# Editing an antibody against a YARHG domain protein

A site that mixes charged side chains, polar amides and small hydrophobic patches poses a problem of fit: a binder must pay for the water it displaces with hydrogen bonds, ion pairs and close packing. Here such a site lay on the helices and loops of a YARHG domain-containing protein from Hyphomicrobiales, and the binder was an antibody Fv.

The target, possibly a single domain of the protein: MKTGRFIALAGALLTFSSAAYADCYEVFGCTERDRFNFEQLANGPNCEFLYMMRNRIYQQHQYCFKTARAIATLGNDNCRFNDVNQVPLSGVERANAATILQVEHAKGCPE

The starting antibody: VH: QVQLQQSGPELVRPGASVKMSCKASGYTFTDDFMHWVKQRPGQALEWIGMIFPGDGDTTLNQKFRGKATLNVDKSSNTAYMQLSSLTSEDSAVYYCAREYLYPLYWGQGTTLTVSS VL: DIQMTQSPASLSASVGETVTITCRASENIDIAGTWYQQKQGKSPQLLVYNTKNLEEGVPSRFSGSGSGTQFSLKINSLQPEDFGGYFCQHFEVERVTFGGGTKLEVK

Folding the sequences together gives this model.
Amino acid sequence: MKTGRFIALAGALLTFSSAAYADCYEVFGCTERDRFNFEQLANGPNCEFLYMMRNRIYQQHQYCFKTARAIATLGNDNCRFNDVNQVPLSGVERANAATILQVEHAKGCPE
Amino acid sequence: QVQLQQSGPELVRPGASVKMSCKASGYTFTDDFMHWVKQRPGQALEWIGMIFPGDGDTTLNQKFRGKATLNVDKSSNTAYMQLSSLTSEDSAVYYCAREYLYPLYWGQGTTLTVSS
Amino acid sequence: DIQMTQSPASLSASVGETVTITCRASENIDIAGTWYQQKQGKSPQLLVYNTKNLEEGVPSRFSGSGSGTQFSLKINSLQPEDFGGYFCQHFEVERVTFGGGTKLEVK
Repeated sequence: MKTGRFIALAGALLTFSSAAYADCYEVFGCTERDRFNFEQLANGPNCEFLYMMRNRIYQQHQYCFKTARAIATLGNDNCRFNDVNQVPLSGVERANAATILQVEHAKGCPE
Repeated sequence: QVQLQQSGPELVRPGASVKMSCKASGYTFTDDFMHWVKQRPGQALEWIGMIFPGDGDTTLNQKFRGKATLNVDKSSNTAYMQLSSLTSEDSAVYYCAREYLYPLYWGQGTTLTVSS
Repeated sequence: DIQMTQSPASLSASVGETVTITCRASENIDIAGTWYQQKQGKSPQLLVYNTKNLEEGVPSRFSGSGSGTQFSLKINSLQPEDFGGYFCQHFEVERVTFGGGTKLEVK
């Protein structure tokens, strides 16, 4: 009868679902599938949101952040990979990370 | 079989421009960054920049702004680099390189000689 | 921007010796490094990626290691075909950085 025990065992593995999904944004699309547009990014999100958007691409591949800002913003729960180059981004994800960072630079965002 | 076939050697005069090509095959051209790299004889590699062929988004090393222009033609799976206002310092071998899960996979190189 | 310092710039060794080439990043972050071999007149060939992984077909006498700001290439029991150029590489989001290179010459 104890469905709570199976739910708790399944719940003990619930971190599995947070590692499986790419982010999707209403205006920009999904990070793994849609190319983000520089002009839309430049005219929409503020610096902190851009920073979060870019770093969530790595977090979704279980990257372990090193900077205090990234850890404070996103945390390191259930991360696996200590080297950024161990995180094999798709070409679209890699391109989106690069475009977001270019926008951060263009807007004079803090590092 | 992934291949990057670069255009043949170029001999040009100072002040001219040159456009070299890199034809890709064996993978989906629009999926991966294409990089361009300069190597003068006996010297280290210099990163020129990269282009994402899916949309033409280009990032250049600041040193090569105004010198290099990167383009692609998706219909022919070909990346192009144009170098302008050539001087003897531009004499080098130029490589295109596909980025795949980080490592670069290189073309055979195009030798450019800028000579009076 | 991260600078990569590769050492030594030149290295003389005999067949059968073991050598190590090192790259250091200018910033205190964990980096994964890539190693290429370049014979004179040829394009670079991938040896090691993600710090420790040998590319298919690369002999097991090659190995990569590293952590933090440093990564290294070790060649055990040098063979005649191992003499030539070597250089490291690191990716950043907006750029690629190469080490200055190492010429490995027969003593």

All structures and verdicts on binding came from prediction, not measurement. Each design was compared with the parent, the best design up to that point. Residues marked heavy or light belong to the antibody, numbered sequentially along each chain; all others are the target's.

## Heavy Leu101 to Pro, light Asp30 to Tyr

In the first design, heavy Leu101 in CDR-H3, which grazed Pro88 and Leu89, became Pro. Light Asp30 in CDR-L1, which lay against Lys66 and the like-charged Asp83, became Tyr. Computed binding fell sharply, and no reliable complex emerged. Proline may have distorted its loop, or tyrosine may have been too bulky.

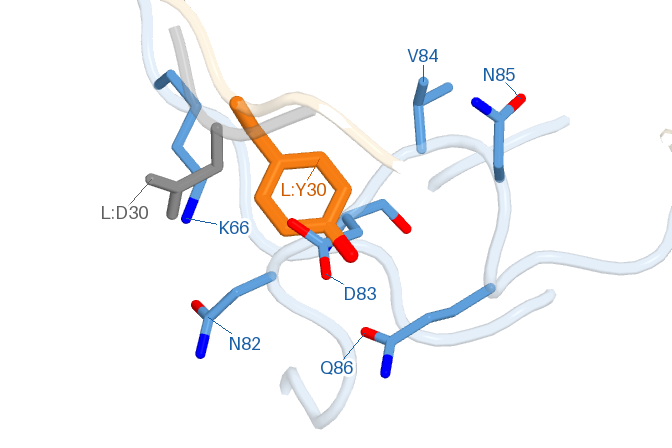
Light Asp30 to Tyr, laid onto the parent's pose near Lys66 and Asp83, with the old side chain gray, the new one orange and target residues blue. The close-ups each come from a single predicted structure, whose polar contacts are dashed; the description keeps to bonds found in a majority of the models.

## Heavy Thr59 to Gln, light His90 to Gln

Heavy Thr59 in CDR-H2 had hydrogen-bonded to Gln102, while light His90 in CDR-L3 had only brushed Asn85. With glutamine at both positions, the design came out behind in the prediction. Its placement was uncertain, so the cause stayed open, though a longer side chain might have overshot Gln102.

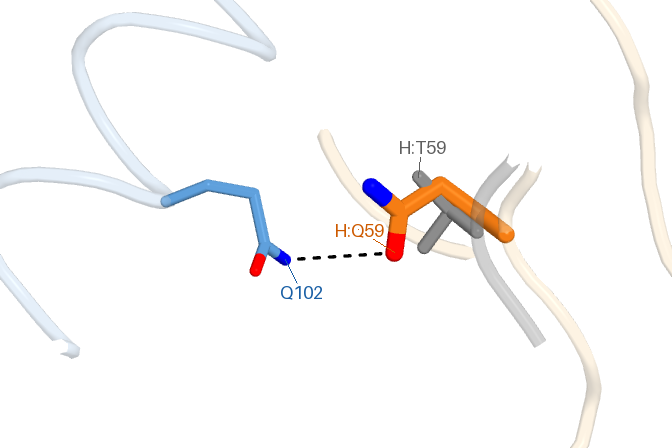
Heavy Thr59 to Gln, with the target's Gln102.

## Light Ile29 to Leu, light Glu94 to Thr

Light Ile29 in CDR-L1 had no steady hold on the target. Light Glu94 in CDR-L3 rested against Leu101 and Gln102 and hydrogen-bonded to His105. With Leu and Thr in their places, computed binding went up, and this design became the parent.

The backbone of light Leu29 now bonded to Lys66, light Thr94 met Ala98, and light Asp30 no longer sat close to Asp83. A resettled CDR-L1 with less charge repulsion could explain the gain, although neither edit was tested alone.

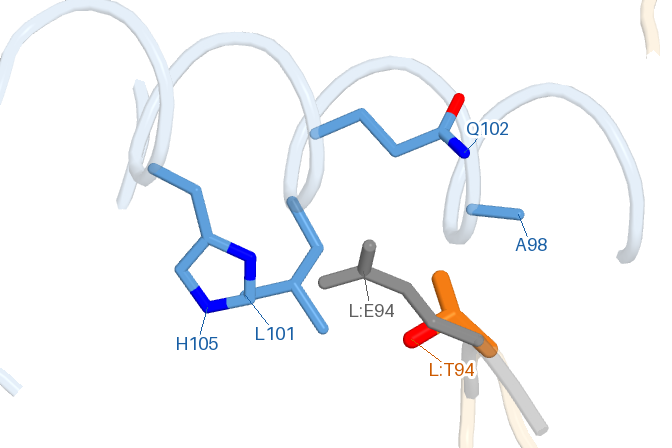
Light Glu94 to Thr, beside Ala98, Leu101, Gln102 and His105.

## Heavy Asp32 to Thr, heavy Asp57 to Asn

Two acids were made neutral: heavy Asp32 in CDR-H1, which skimmed Gly91, and heavy Asp57 in CDR-H2, which formed a salt bridge with Arg35 and a hydrogen bond with Thr99. The design was predicted to bind more tightly, and both edits were carried forward.

Heavy Thr32 made no lasting contact, while heavy Asn57 bonded to Gln102. An amide can both donate and accept hydrogen bonds, and with heavy Asp55 still paired to Arg35, a second acid there may have been dispensable.

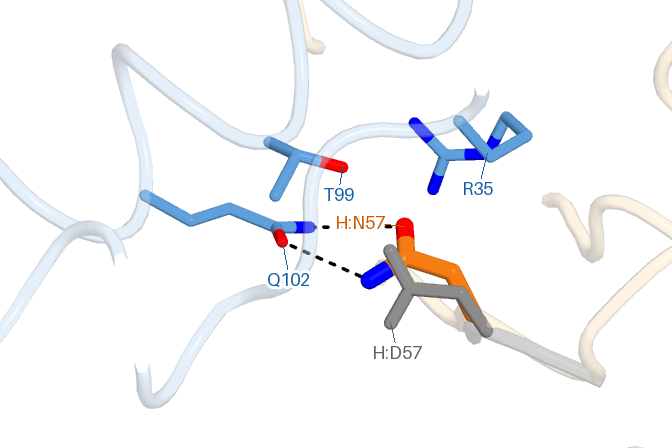
Heavy Asp57 to Asn, with Arg35, Thr99 and Gln102.

## Heavy Thr59 to Pro, light Thr94 to Pro

Proline replaced both heavy Thr59, a hydrogen-bond partner of Gln102, and light Thr94, which touched Ala98 and Leu101. By the model, this design was far less likely to bind, and it had no dependable pose. Proline lacks a backbone NH and restricts the chain's angles, so either loop could have lost its shape.

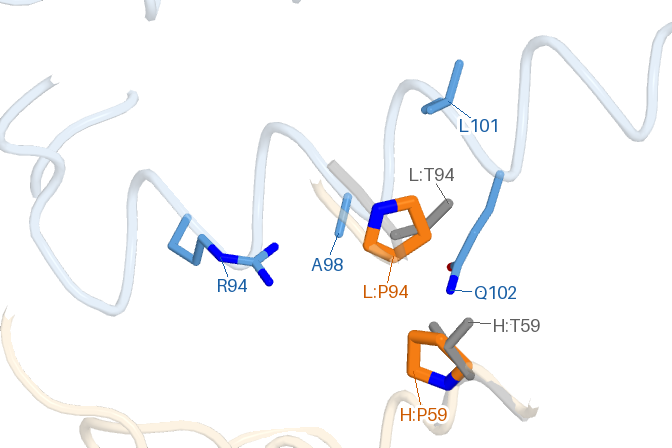
Light Thr94 to Pro and heavy Thr59 to Pro, laid onto the parent's pose near Ala98, Leu101 and Gln102.

## Heavy Phe52 to Tyr, heavy Asp55 to Glu

Both edits slightly enlarged CDR-H2 residues. Heavy Phe52 had lain against Arg35, Gly91 and Ala95, and heavy Asp55 had held the salt bridge to Arg35. Computed binding dropped steeply, leaving no trustworthy structure. Glycine and alanine let a ring approach a helix closely, perhaps leaving no room for a hydroxyl; the longer acid might also have misplaced its charge.

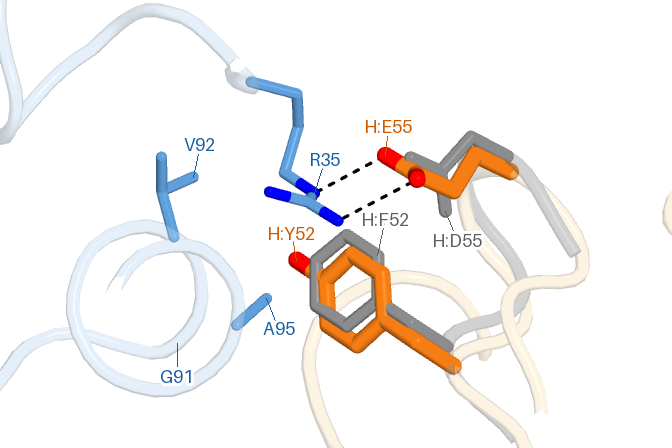
Heavy Phe52 to Tyr and heavy Asp55 to Glu, with Arg35, Gly91, Val92 and Ala95.

## Heavy Glu99 to Asp, heavy Tyr102 to Phe

In CDR-H3, heavy Glu99 had formed a salt bridge with Arg94. Heavy Tyr102 had contacted Asn85 and Val87 and bonded to the backbone of Val84 and Val87. Trimming them to Asp and Phe put the design far behind in the prediction, and the model could not place it with confidence. The shorter acid may have missed Arg94, and phenylalanine had no hydroxyl to offer the target's backbone.

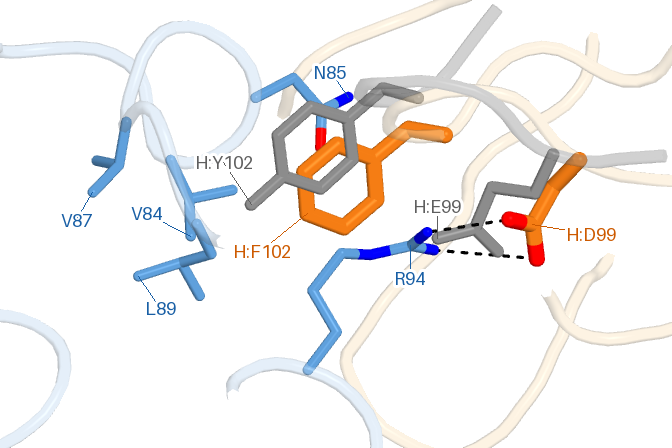
Heavy Tyr102 to Phe and heavy Glu99 to Asp, near Val84, Asn85, Val87 and Arg94.

## Heavy Pro103 to Arg, light Thr94 to Asp

Heavy Pro103 in CDR-H3 had no regular target contact, whereas light Thr94 sat against Ala98 and Leu101. With Arg and Asp in their places, the antibody was predicted to bind much more tightly and became the new parent.

Light Asp94 kept Leu101 and restored the hydrogen bond to His105. Heavy Arg103 made no steady contact either, but heavy Tyr102 gained Arg94 while losing its bond to Val87, and heavy Asn57 reached Thr99. Removing proline may have let CDR-H3 settle differently, though the credit could not be divided.

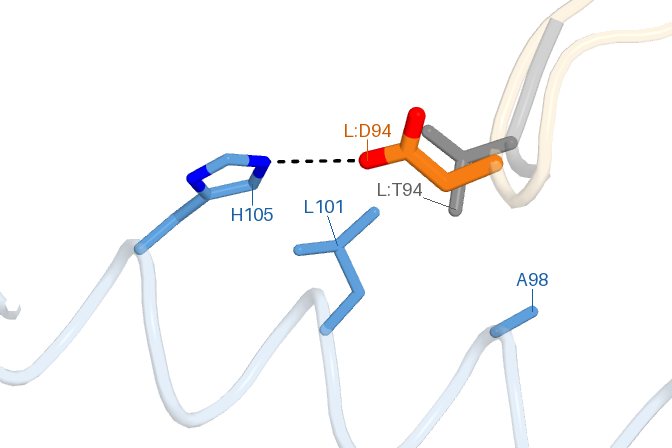
Light Thr94 to Asp, with Ala98, Leu101 and His105.

## Heavy Glu99 to Lys, light Asn50 to Tyr

This design reversed the charge of heavy Glu99, the partner of Arg94, and put a ring at light Asn50 in CDR-L2, which had bonded to Gln86. Computed binding went down heavily, and no convincing complex formed. Lysine facing arginine would turn attraction into repulsion, and the tyrosine may have added crowding.

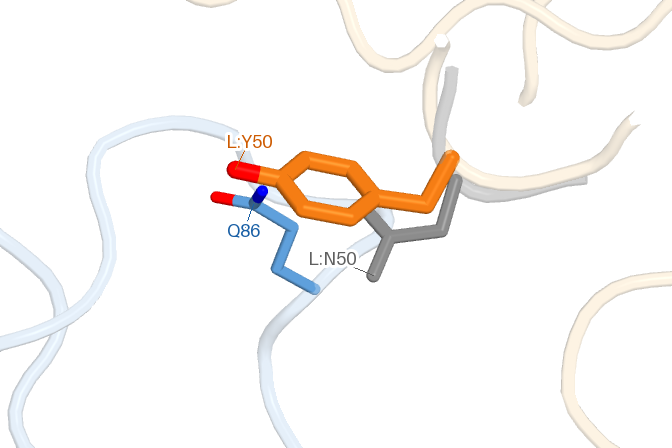
Light Asn50 to Tyr, laid onto the parent's pose beside Gln86.

## Light Leu29 to Ile, light Val93 to Gly

Light Leu29 had bonded through its backbone to Lys66. Light Val93 in CDR-L3 had nestled among Tyr58, Ala97 and Leu101, its backbone bonded to Arg94. The Ile and Gly version was predicted to bind far more weakly.

The antibody shifted. Light Gly93 kept only the backbone bond, light Ile29 let go of Lys66, and heavy Asn57 lost Thr99 and Gln102. Leaving the hydrophobic patch unfilled probably contributed.

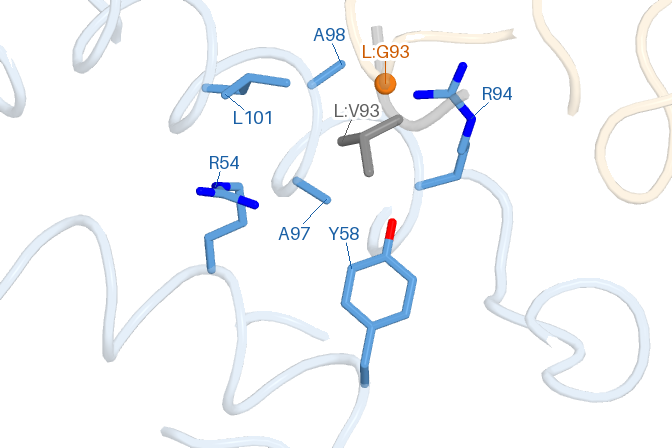
Light Val93 to Gly, among Tyr58, Arg94, Ala97 and Leu101.

## Light Asp30 to Phe, light Val93 to Asp

Light Asp30, by now resting against Asn82, became Phe, and light Val93, on the Tyr58, Ala97 and Leu101 patch, became Asp. The model rated this design less likely to bind.

Light Phe30 reached Tyr58 and Tyr63, while light Asp93 added a salt bridge to Arg54 and a hydrogen bond to Tyr58. The cost of stripping water from an acid in hydrophobic surroundings may have outweighed these gains. Light Asn28 also lost its bond to Lys66.

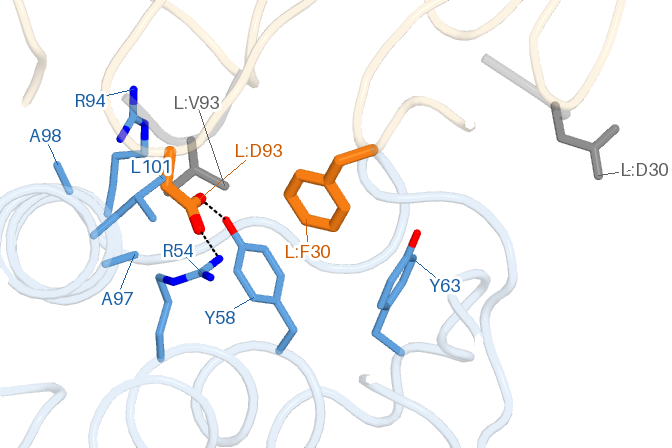
Light Val93 to Asp and light Asp30 to Phe, with Arg54, Tyr58, Tyr63, Ala97 and Leu101.

## Heavy Phe52 to Leu, light Asp30 to Glu

Leucine replaced the heavy Phe52 ring that covered Arg35, Gly91 and Ala95, and glutamate replaced light Asp30 beside Asn82. The design fell well behind in the prediction. Light Glu30 gained a hydrogen bond to Asn82, but heavy Leu52 touched only Arg35. A branched side chain seemed a poor substitute for a flat ring on this helix.

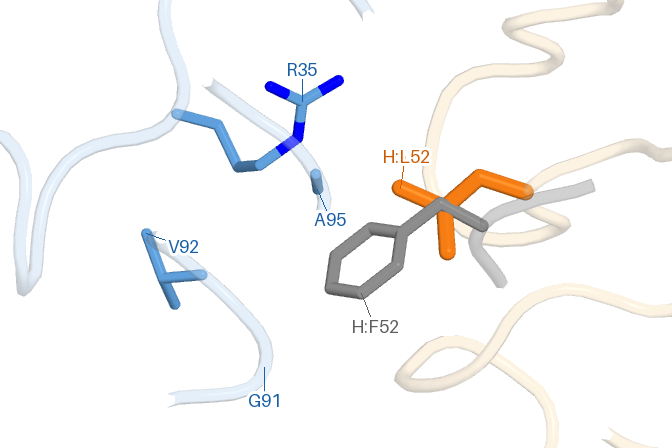
Heavy Phe52 to Leu, with Arg35, Gly91, Val92 and Ala95.

## Heavy Phe33 to Leu, heavy Asp55 to Ser

Heavy Phe33 in CDR-H1 had pressed against Arg94 and Ala95, and heavy Asp55 had paired with Arg35. Changing them to Leu and Ser sent computed binding far down.

The antibody adopted a different pose, with heavy Leu33 on Phe81 and Pro88 and heavy Ser55 bonded to the Asn85 backbone. Losing a ring and a salt bridge together probably left too little to hold the original orientation.

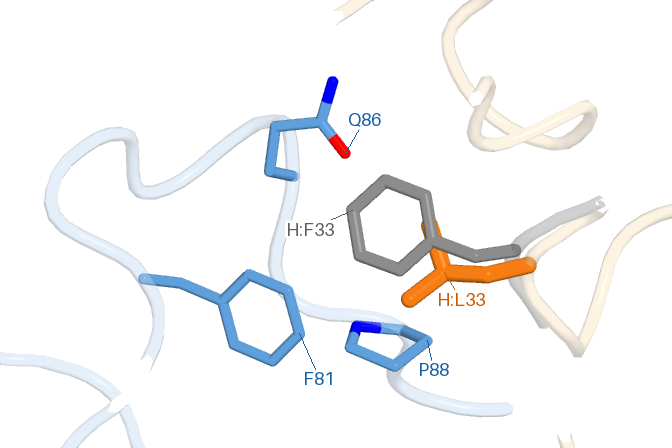
Heavy Phe33 to Leu, with the parent laid onto the new pose near Phe81, Gln86 and Pro88.

## Light Ala32 to Ser, light Asp94 to Asn

Light Ala32 in CDR-L1 had touched Asp83 and Gln86, while light Asp94 had touched Leu101 and bonded to His105. With Ser and Asn, predicted binding was weaker.

Light Ser32 hydrogen-bonded to Asp83, and light Asn94 traded His105 for the Ala98 backbone. Bonds to Thr99, Val84 and Lys66 disappeared elsewhere, but the contacts did not single out a cause.

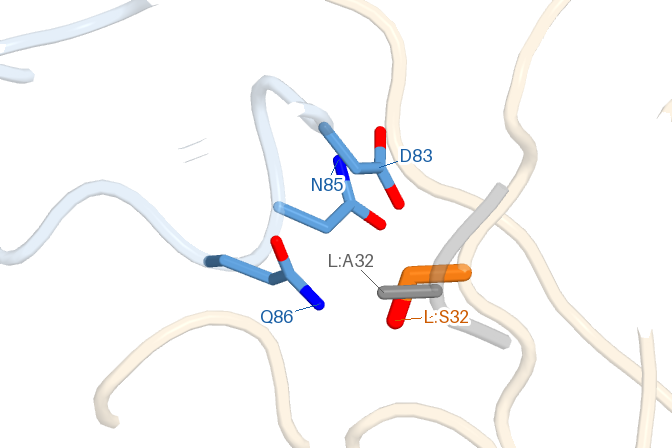
Light Ala32 to Ser, with Asp83, Asn85 and Gln86.

## Light Leu29 to Ile, light Val93 to Leu

Light Leu29, with its backbone bond to Lys66, again became Ile. This time light Val93, against Tyr58, Ala97 and Leu101, grew to Leu. The design was much less likely to bind, by the model.

The Lys66 bond vanished again, and light Leu93 exchanged Tyr58 for Arg54. Leucine may have fitted the patch less well, but light Ile29 was shared with the glycine design and could have caused much of both losses.

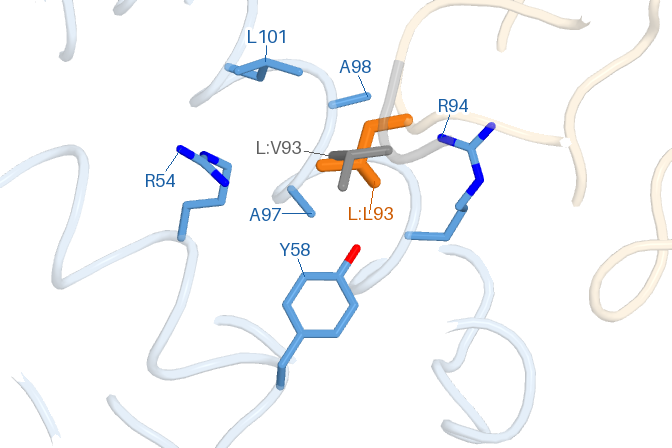
Light Val93 to Leu, with Arg54, Tyr58, Ala97 and Leu101.

## Light Asn28 to Gly, light Asp94 to Leu

Light Asn28 in CDR-L1 had hydrogen-bonded to Lys66 and Asp83, and light Asp94, next to Leu101, had bonded to His105. Replacing them with Gly and Leu left computed binding about level, so the parent stayed.

Light Gly28 lost its contacts, while light Leu94 spread over Ala98, Leu101 and Gln102. Hydrophobic packing may have offset the missing bonds, or those bonds may have been worth little.

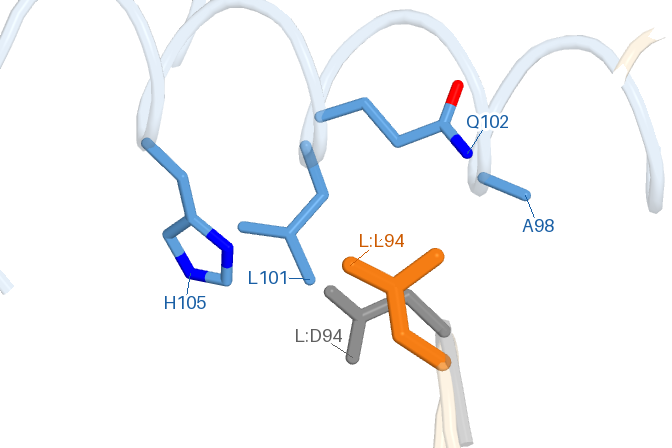
Light Asp94 to Leu, with Ala98, Leu101, Gln102 and His105.

## Heavy Thr58 to Val, heavy Tyr102 to Trp

Heavy Thr58 in CDR-H2 had bonded to Gln102 through its backbone. Heavy Tyr102 had lain against Val84, Asn85 and Arg94, with a bond to the Val84 backbone. The Val and Trp design came out roughly even in the prediction and was not kept.

Heavy Val58 preserved the backbone bond. Heavy Trp102 bonded to the backbone of Val84 and Val87 and also reached Leu89. Tryptophan, unlike phenylalanine, has a side-chain hydrogen-bond donor, which may explain why it was tolerated.

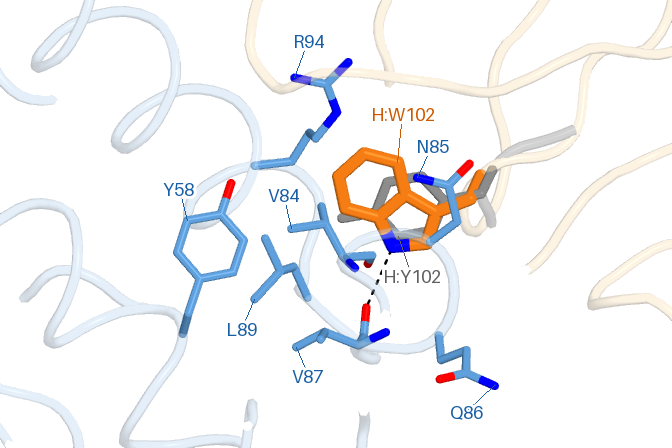
Heavy Tyr102 to Trp, with Val84, Asn85, Val87, Leu89 and Arg94.

## Heavy Arg103 to Pro, light Phe91 to His

Heavy Arg103, without a steady target contact, reverted to Pro. Light Phe91 in CDR-L3, which leaned on Asn85 and bonded to it through the backbone, became His. Computed binding declined steeply.

Light His91 only grazed Asn85 and Arg94, and heavy Asn57 and heavy Thr58 lost their bonds to Gln102. The smaller, more polar ring may have loosened the fit, or proline may have constrained CDR-H3 again.

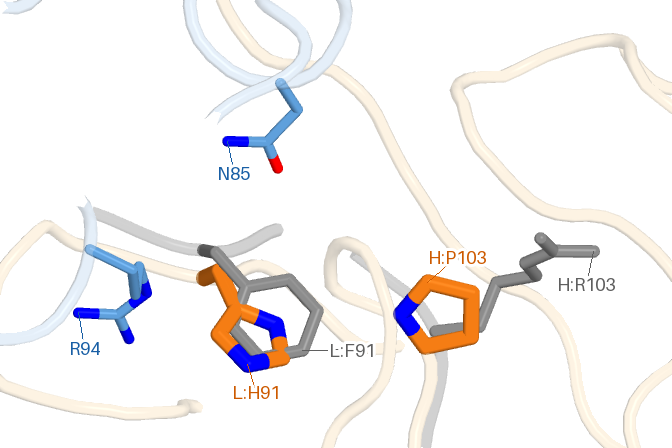
Light Phe91 to His, from the design that also carried heavy Arg103 to Pro, with Asn85 and Arg94.

## What this target wants from a binder

The best design was the eighth, predicted to bind far more tightly than the start, with a confidently modelled interface. It carried heavy Thr32, Asn57 and Arg103, and light Leu29 and Asp94.

Its sequence: VH: QVQLQQSGPELVRPGASVKMSCKASGYTFTDTFMHWVKQRPGQALEWIGMIFPGDGNTTLNQKFRGKATLNVDKSSNTAYMQLSSLTSEDSAVYYCAREYLYRLYWGQGTTLTVSS VL: DIQMTQSPASLSASVGETVTITCRASENLDIAGTWYQQKQGKSPQLLVYNTKNLEEGVPSRFSGSGSGTQFSLKINSLQPEDFGGYFCQHFEVDRVTFGGGTKLEVK

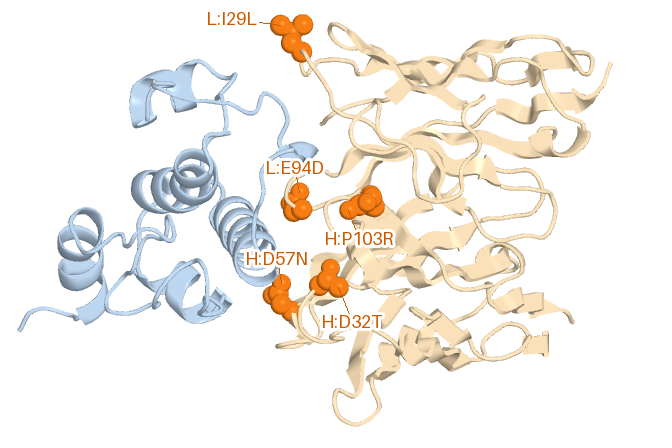
The final complex, with the target pale blue, the antibody pale orange and side chains that differ from the start as orange spheres.

Because edits came in pairs, preferences at single positions remained inferences. On the heavy chain, the predictions favored flat rings at Phe33 and Phe52 against the helix bearing Ala95, and acids of the original length at Asp55 and Glu99, facing Arg35 and Arg94. They also favored neutral polar residues at heavy Asn57 and Thr59 beside Gln102, and a donor-bearing aromatic, Tyr or Trp, at heavy 102.

On the light chain, they favored Leu29 near Lys66, Phe91 against Asn85, and the compact, hydrophobic Val93 on the Tyr58, Ala97 and Leu101 patch. Light 94 was more permissive: Asp reached His105, but Leu appeared workable too.

The predictions argued against proline at the loop positions tried, a positive charge facing Arg94, and leucine in place of the heavy-chain phenylalanines. A new hydrogen bond or salt bridge did not by itself improve computed binding, especially where it displaced an established contact.